# Mutating a nanobody against the Eubacteriales abasic site processing protein

Target, the abasic site processing protein: MCGRYYIDQEDTLSEIRQIIDAVNRRYQDSQVIKELRLGEISPGQIVPAVRLRRSEDSSVLIPELVRWGFKKPQGKGLLINARSETAAEKPTFRRPLRTARLLIPAHAFFEWRTDKRSNKKIKMKCYNPQSEMFYMAAIARQEPLSDPEDASDRVMRFVILTTQANESVQSIHDRMPLIIPGNHVRAFLEDESEAIRILSRPVDIMLSAVQVD

Starting nanobody, numbered sequentially along its chain: EVQLVESGGGLVQPGGSLRLSCAASGRDFSSLTMAWFRQAPGQEREFVAGIRGRSGRTLYADSVRGRFTNSRDNSKNTLYLQMNSLRAEDTAVYYCAAVYFVLISGVSDPKFFEYWGQGTLVTVSS

Structure prediction before any mutation:
């Protein structure tokens, strides 16, 4: 399960830098920008995302701020992932998948491998060796406000779509985030039918992993 | 908001040259990804040349590579298209476009651009 990811705030060259610059410009007059988190990202934090804004003859990508995790209806805590294999059928995820797809930019995600010998958790950083960054597929929803005057309470909440780990990740964990390659971004964001097809047959992107603790 | 105004179009003979300008209003010009698109009568709008925000990396359509040069002057908030060795098939209305974020793969797709100029006509004819 993906419960940590990484945005390198020192990156000056990737698309993530352009996204960070765009959200800084967009939110410069709002208190929510003060809650933006970069570096190692945990559930509940406000982070950059990319959504699509469509009109009759344009489809513009919009960097915006979103909060990680849906509030659980009966318990404390957050739902932070949705399985891509079943998201279209689950009541909690069905409408977000139809109406509010996002991309979450990242340089890496973290997973913990259990060392059978010591029973210790070993933190592994998973990244794309062919690219400086990747996009994780996500779905979002607006939740009821707890405090209508808190600008941070107005941001949409998201969960990361997950899939079965491929050969590059399966020795670490049985799940991985659903990564959307650049040439599929438009199809995933614009077209519900294409998004569902992508969820059912995700592109296999091989990652590298290094121990970081 | 960003406003874009093209100029420099006109009538030119085959083999000639022309320089288009696109003046942009607003702040943070160096962060804009900008591009030229053109549209001939009865044709769809096609990508000509682009410049990425911040990095200044340029991209060109194969049909203009080596003949056209896309550049910008951040001190004047102006994008330029130097067109050399012009051909009849270069006849079109040329549009300047801009956006603050677009994927690298999307720089050639006009629907990913938010701001557009009104266009300037280039006619290549004897």

All structures and outcomes here are computed predictions, and none rests on a binding measurement.

## Step 1: G106L

G106L, in CDR3 of the starting nanobody, leaves computed binding about the same. The glycine has no stable contact with the target, whereas leucine lies against target L61 and R186. Other contacts shift: binder R52 gains a salt bridge to target E15, while binder Y100, F101 and L103 each lose some packing. These changes may cancel out. The starting design remains the template, the best design so far and the one on which the next mutation is made.

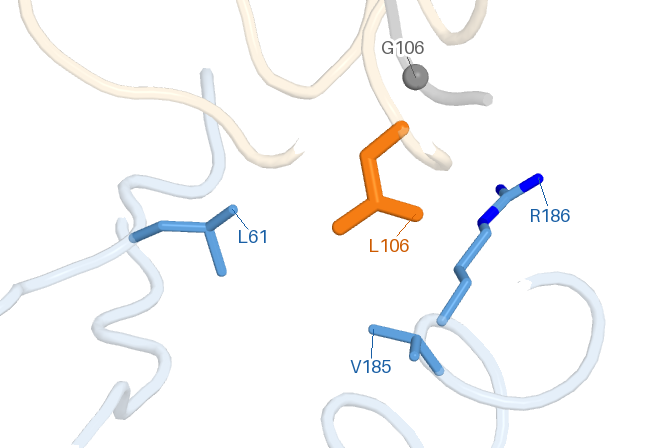
G106L beside target L61, V185 and R186, with the old side chain in gray, the new one in orange and target residues in blue. In every panel, a dashed line is a polar contact in that particular model; some don't hold up in repeat predictions, and the text doesn't count them.

## Step 2: F101L

With F101L in CDR3, the nanobody is predicted to bind worse. Phenylalanine covers a hydrophobic patch formed by target I19, V50, L61 and P63, and also reaches the target's helical residues E15 and Q18. The smaller leucine keeps the patch but loses E15 and Q18, which may explain the drop. F101 stays.

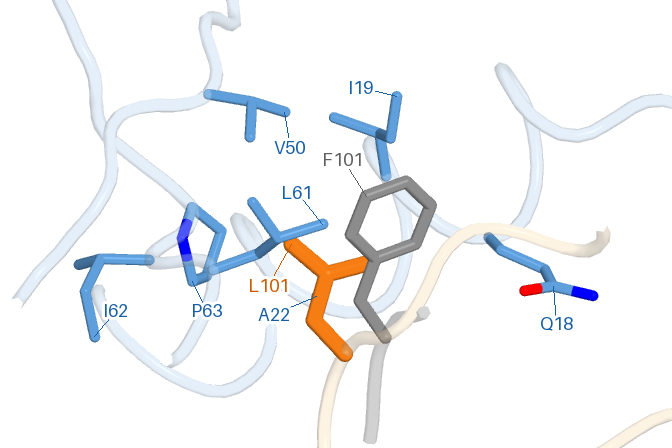
F101L among target Q18, I19, V50, L61 and P63.

## Step 3: L103I

L103I, also in CDR3, makes computed binding go up. Isoleucine retains the leucine's contacts with target L61, Y135 and V185 and adds target E15 and G182. The two side chains are equal in size, but isoleucine branches closer to the backbone, a shape that seems to suit this largely hydrophobic site. L103I enters the template.

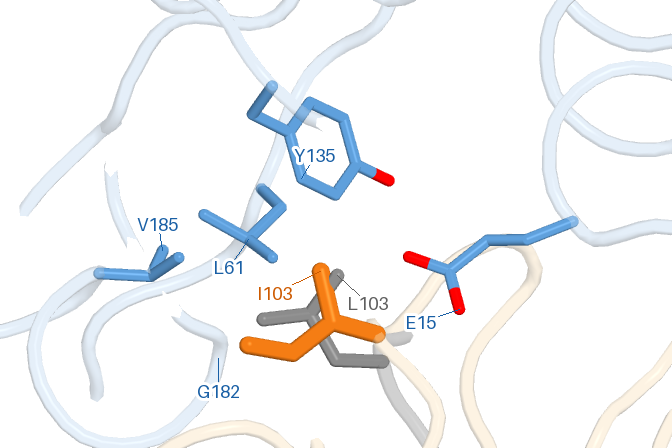
L103I with target E15, L61, Y135, G182 and V185.

## Step 4: D28I/S105N

The D28I/S105N variant is predicted to bind worse. In CDR1, D28 forms a salt bridge with target R25, which isoleucine can only rest against. In CDR3, S105 hydrogen-bonds to the backbone of target G182, while asparagine finds no lasting partner. Binder I103 also loses touch with G182. Either lost polar interaction could be responsible, and both mutations are discarded.

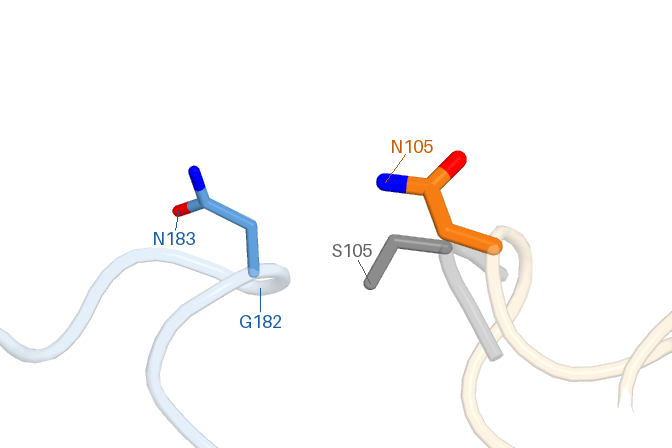
S105N near target G182 and N183.

## Step 5: R52F

R52F, in CDR2, is predicted to bind better. In the template, the arginine forms a salt bridge with target E15, whereas phenylalanine only grazes target Q18. The contacts do not explain why this trade helps. R52F joins L103I in the template.

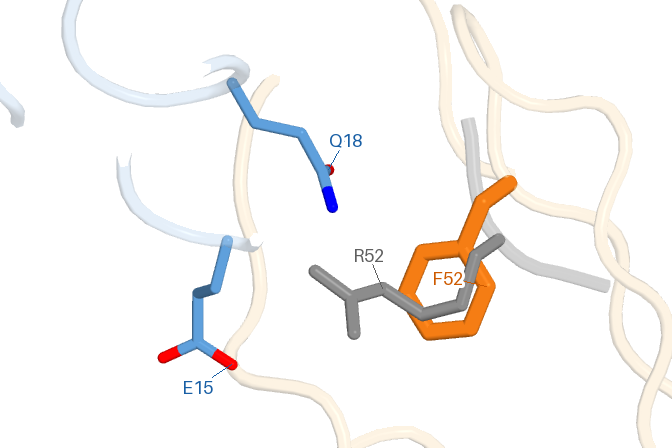
R52F beside target E15 and Q18.

## Step 6: I104G

With I104G in CDR3, computed binding goes down. The backbone hydrogen bond from this position to target E15 survives, but the binder's neighboring I103 no longer touches target G182. Glycine allows much more backbone freedom than isoleucine, so it may loosen this part of the loop. The template keeps I104.

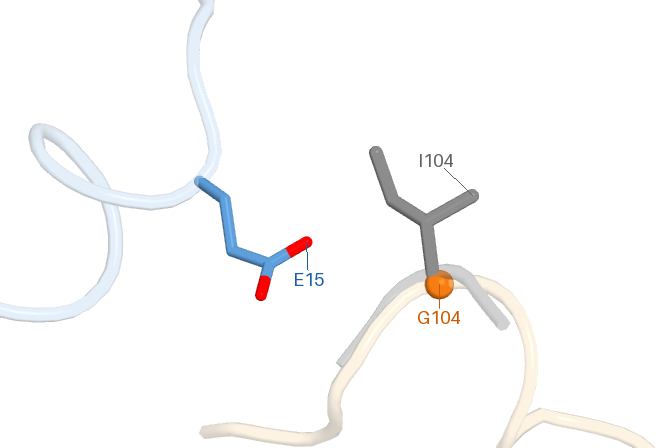
I104G next to target E15.

## Step 7: G106L/F112S

The CDR3 pair G106L/F112S is predicted to bind better. Leucine at 106 leans on target R186, where glycine offered nothing. At 112, a ring lying against target L61 and R186 gives way to a serine that hydrogen-bonds to R186. Packing is lost between binder K111 and target R186, and between binder E114 and target V60.

Arginine has a nonpolar stem and a tip that donates hydrogen bonds, so leucine and serine may complement each other around it. G106L alone was neutral on the starting design, and F112S is not tested alone, so the gain cannot be assigned to either. Both are carried forward, making the template R52F/L103I/G106L/F112S.

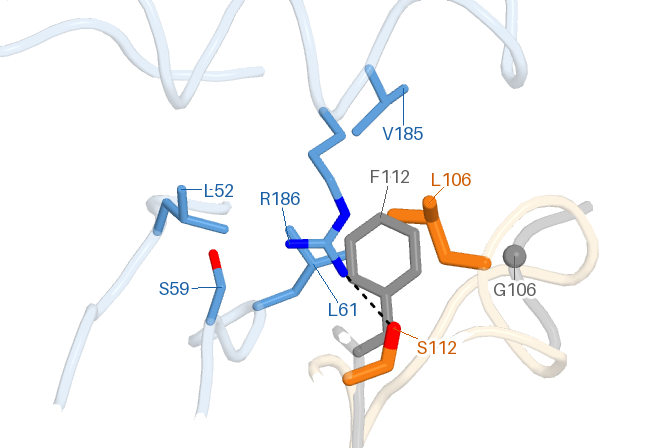
G106L/F112S with target L52, S59, L61, V185 and R186.

## Step 8: I103L

I103L restores the original leucine, and computed binding goes down. Contacts with target L61, Y135 and V185 remain, but the one with target E15 disappears, and binder S105 stops packing against target G182. This mirrors step 3 and supports a preference for isoleucine's shape even after other positions have changed. I103 stays.

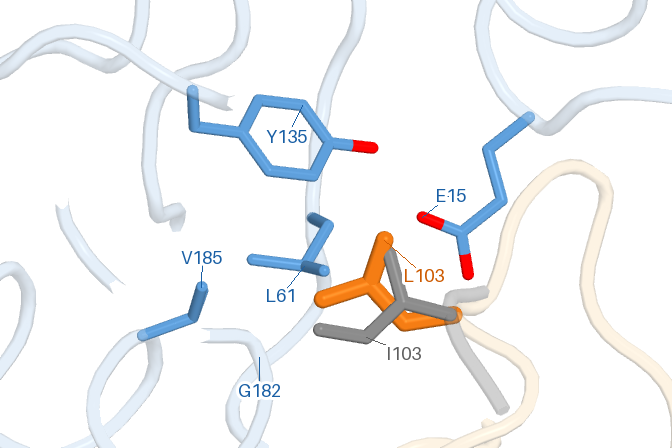
I103L among target E15, L61, Y135, G182 and V185.

## Step 9: I103L/K111T

Combining two CDR3 mutations as I103L/K111T gives a design that is predicted to bind worse. Threonine preserves the lysine's main-chain hydrogen bond with target S59, and adds contact with target S58 and a hydrogen bond to target R186. Leucine again fails to reach target E15, while binder D28 and S105 lose some packing. Since I103L is unfavorable alone, it probably accounts for the drop, which the threonine's new contacts do not offset. Neither mutation is kept.

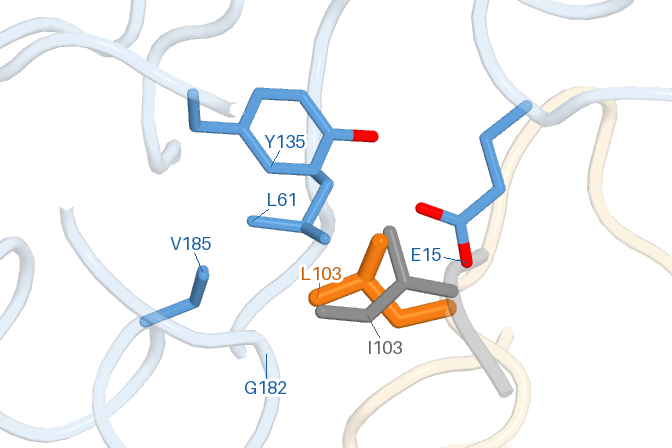
The I103L mutation of this pair, with target E15, L61, Y135 and V185.

## Step 10: S112D

S112D, in CDR3, is predicted to bind far worse. The serine's hydrogen bond to target R186 becomes a salt bridge, but binder L106 loses its contact with that arginine. Binder D109 already pairs with R186, so a second carboxylate may add little while repelling D109 and being costly to remove from water. An extra salt bridge is no guarantee of improvement, and S112 stays.

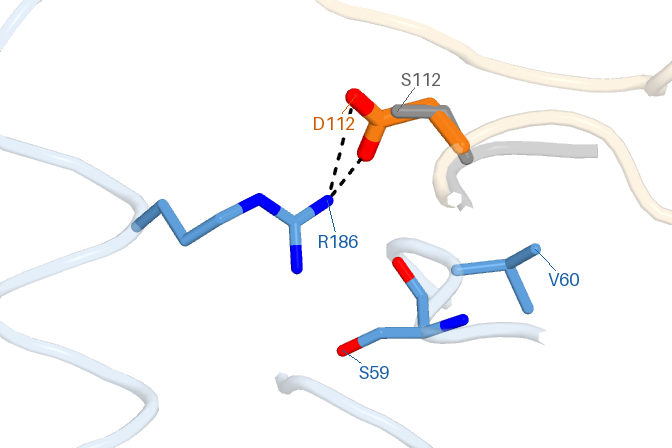
S112D near target S59, V60 and R186.

## Step 11: L106Y/E114Y

After L106Y/E114Y in CDR3, computed binding is essentially unchanged. Where leucine touched only target R186, Y106 also lies against target N183 and hydrogen-bonds to the target backbone at G182, N183, V185 and R186. Meanwhile, binder S105 loses its hydrogen bond to G182. Y114 gives up the glutamate's salt bridge with target R53 and merely brushes target R53 and V60. Gains at one site may offset losses elsewhere, and the template is left as it is.

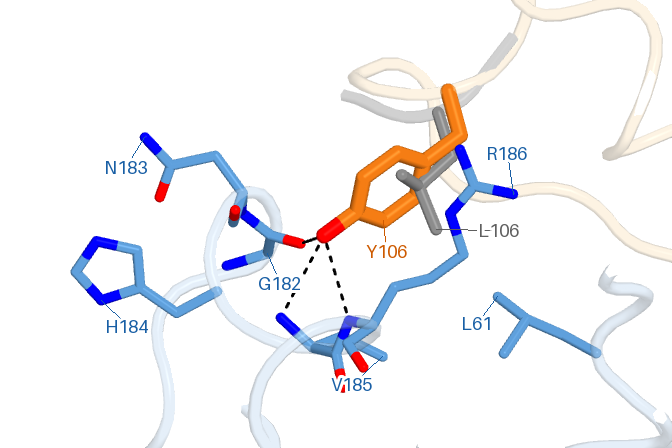
L106Y beside target G182, N183, V185 and R186.

## Step 12: F101L

On the current template, F101L is predicted to bind about as well. Leucine loses target V50 but gains target A22, and it retains target Q18, I19, L61 and P63. Binder F52 also settles against Q18. The preserved Q18 contact may be why the result differs from step 2, a reminder that a mutation's effect depends on its background. With no gain, F101 remains.

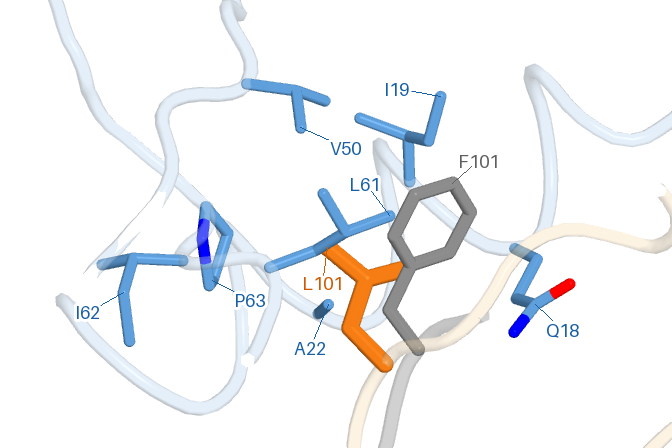
F101L with target Q18, I19, A22, V50, L61 and P63.

## Step 13: T33S

T33S, in CDR1, makes no real difference to computed binding. Threonine is only in glancing contact with target Q18, while serine forms a hydrogen bond to it. Elsewhere, binder I103 loses contact with target Y135. The new bond may simply replace one to water, or be balanced by the lost packing. The mutation is not adopted.

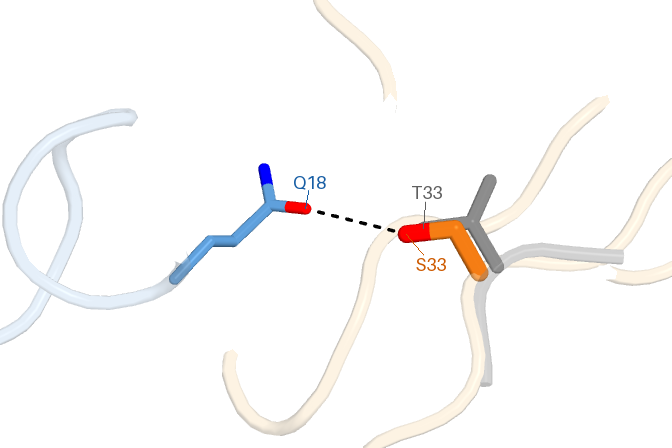
T33S next to target Q18.

## Step 14: V102A/L106F

With V102A/L106F in CDR3, computed binding goes down. Position 102 stays marginal: valine skims target Q18, and alanine skims target Q18 and L61. Phenylalanine at 106 extends beyond target R186 to target L52, L61 and V185. However, binder I104 loses its backbone hydrogen bond to target E15, and binder I103 and S105 lose packing against target Y135 and G182, respectively. Either mutation could be shifting the loop, and both are dropped.

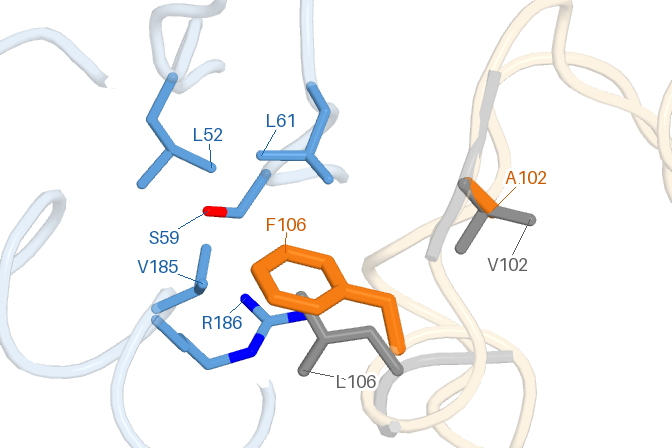
V102A/L106F with target L52, S59, L61, V185 and R186.

## Step 15: D28G/F101L

D28G/F101L leaves computed binding roughly level with the template. Glycine in CDR1 removes the aspartate's salt bridge and packing with target R25. Leucine in CDR3 keeps all the phenylalanine's partners and adds target A22, while binder F52 again meets target Q18. Because F101L alone is neutral on this template, the D28 salt bridge appears dispensable here. Neither mutation is carried forward.

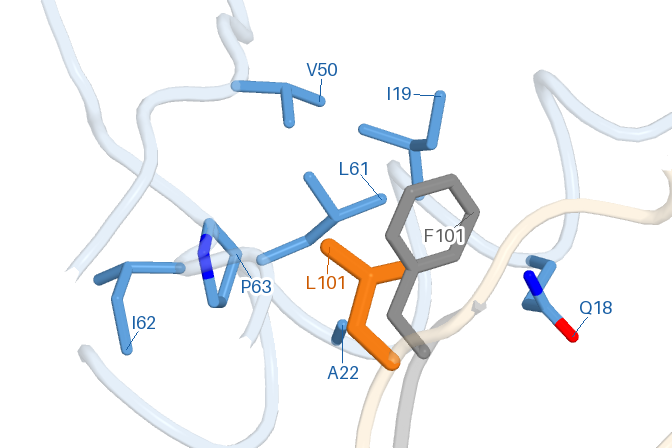
The F101L mutation of this pair, among target Q18, I19, A22, V50, L61 and P63.

## The final design: R52F/L103I/G106L/F112S

The best design is the template from step 7. It is predicted to bind far better than the starting nanobody, and its interface is modelled with confidence.

Final sequence: EVQLVESGGGLVQPGGSLRLSCAASGRDFSSLTMAWFRQAPGQEREFVAGIFGRSGRTLYADSVRGRFTNSRDNSKNTLYLQMNSLRAEDTAVYYCAAVYFVIISLVSDPKSFEYWGQGTLVTVSS

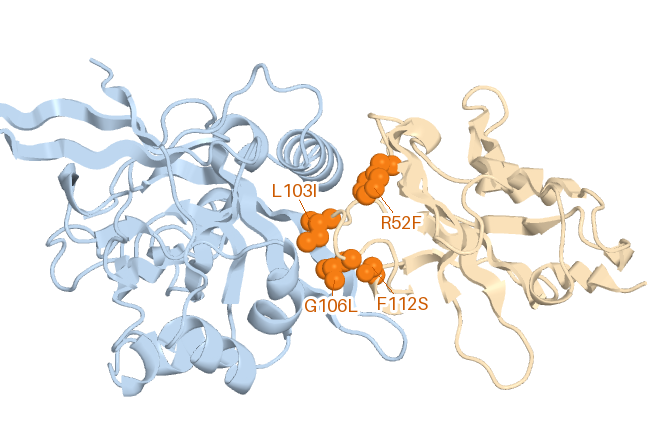
The whole final complex, with the target in pale blue, the binder in pale orange and the side chains that differ from the start as orange spheres.

## What this target wants from a binder

The predictions favor an interface carried mainly by CDR3, with a hydrophobic center. Binder F101 covers target I19, V50, L61 and P63, and leucine matches it only in the later template. At binder position 103, facing target E15, L61, Y135 and V185, isoleucine is consistently preferred to leucine.

Around target R186, the favored arrangement combines nonpolar contact from binder L106, a salt bridge from D109 and a hydrogen bond from the small, neutral S112. In CDR2, phenylalanine is favored over arginine at 52, for reasons the contacts leave open.

Polar links surround this center. Binder I104, S105 and K111 hydrogen-bond to target E15, G182 and S59, respectively, and binder D28, R54 and E114 form salt bridges with target R25, D21 and R53. Not all need be essential, as D28G/F101L suggests.

The predictions argue most strongly against aspartate at binder position 112. They also disfavor glycine at 104 and the pairs D28I/S105N and V102A/L106F. Several of these variants add contacts while removing others nearby, so judge each mutation by what happens to the whole loop.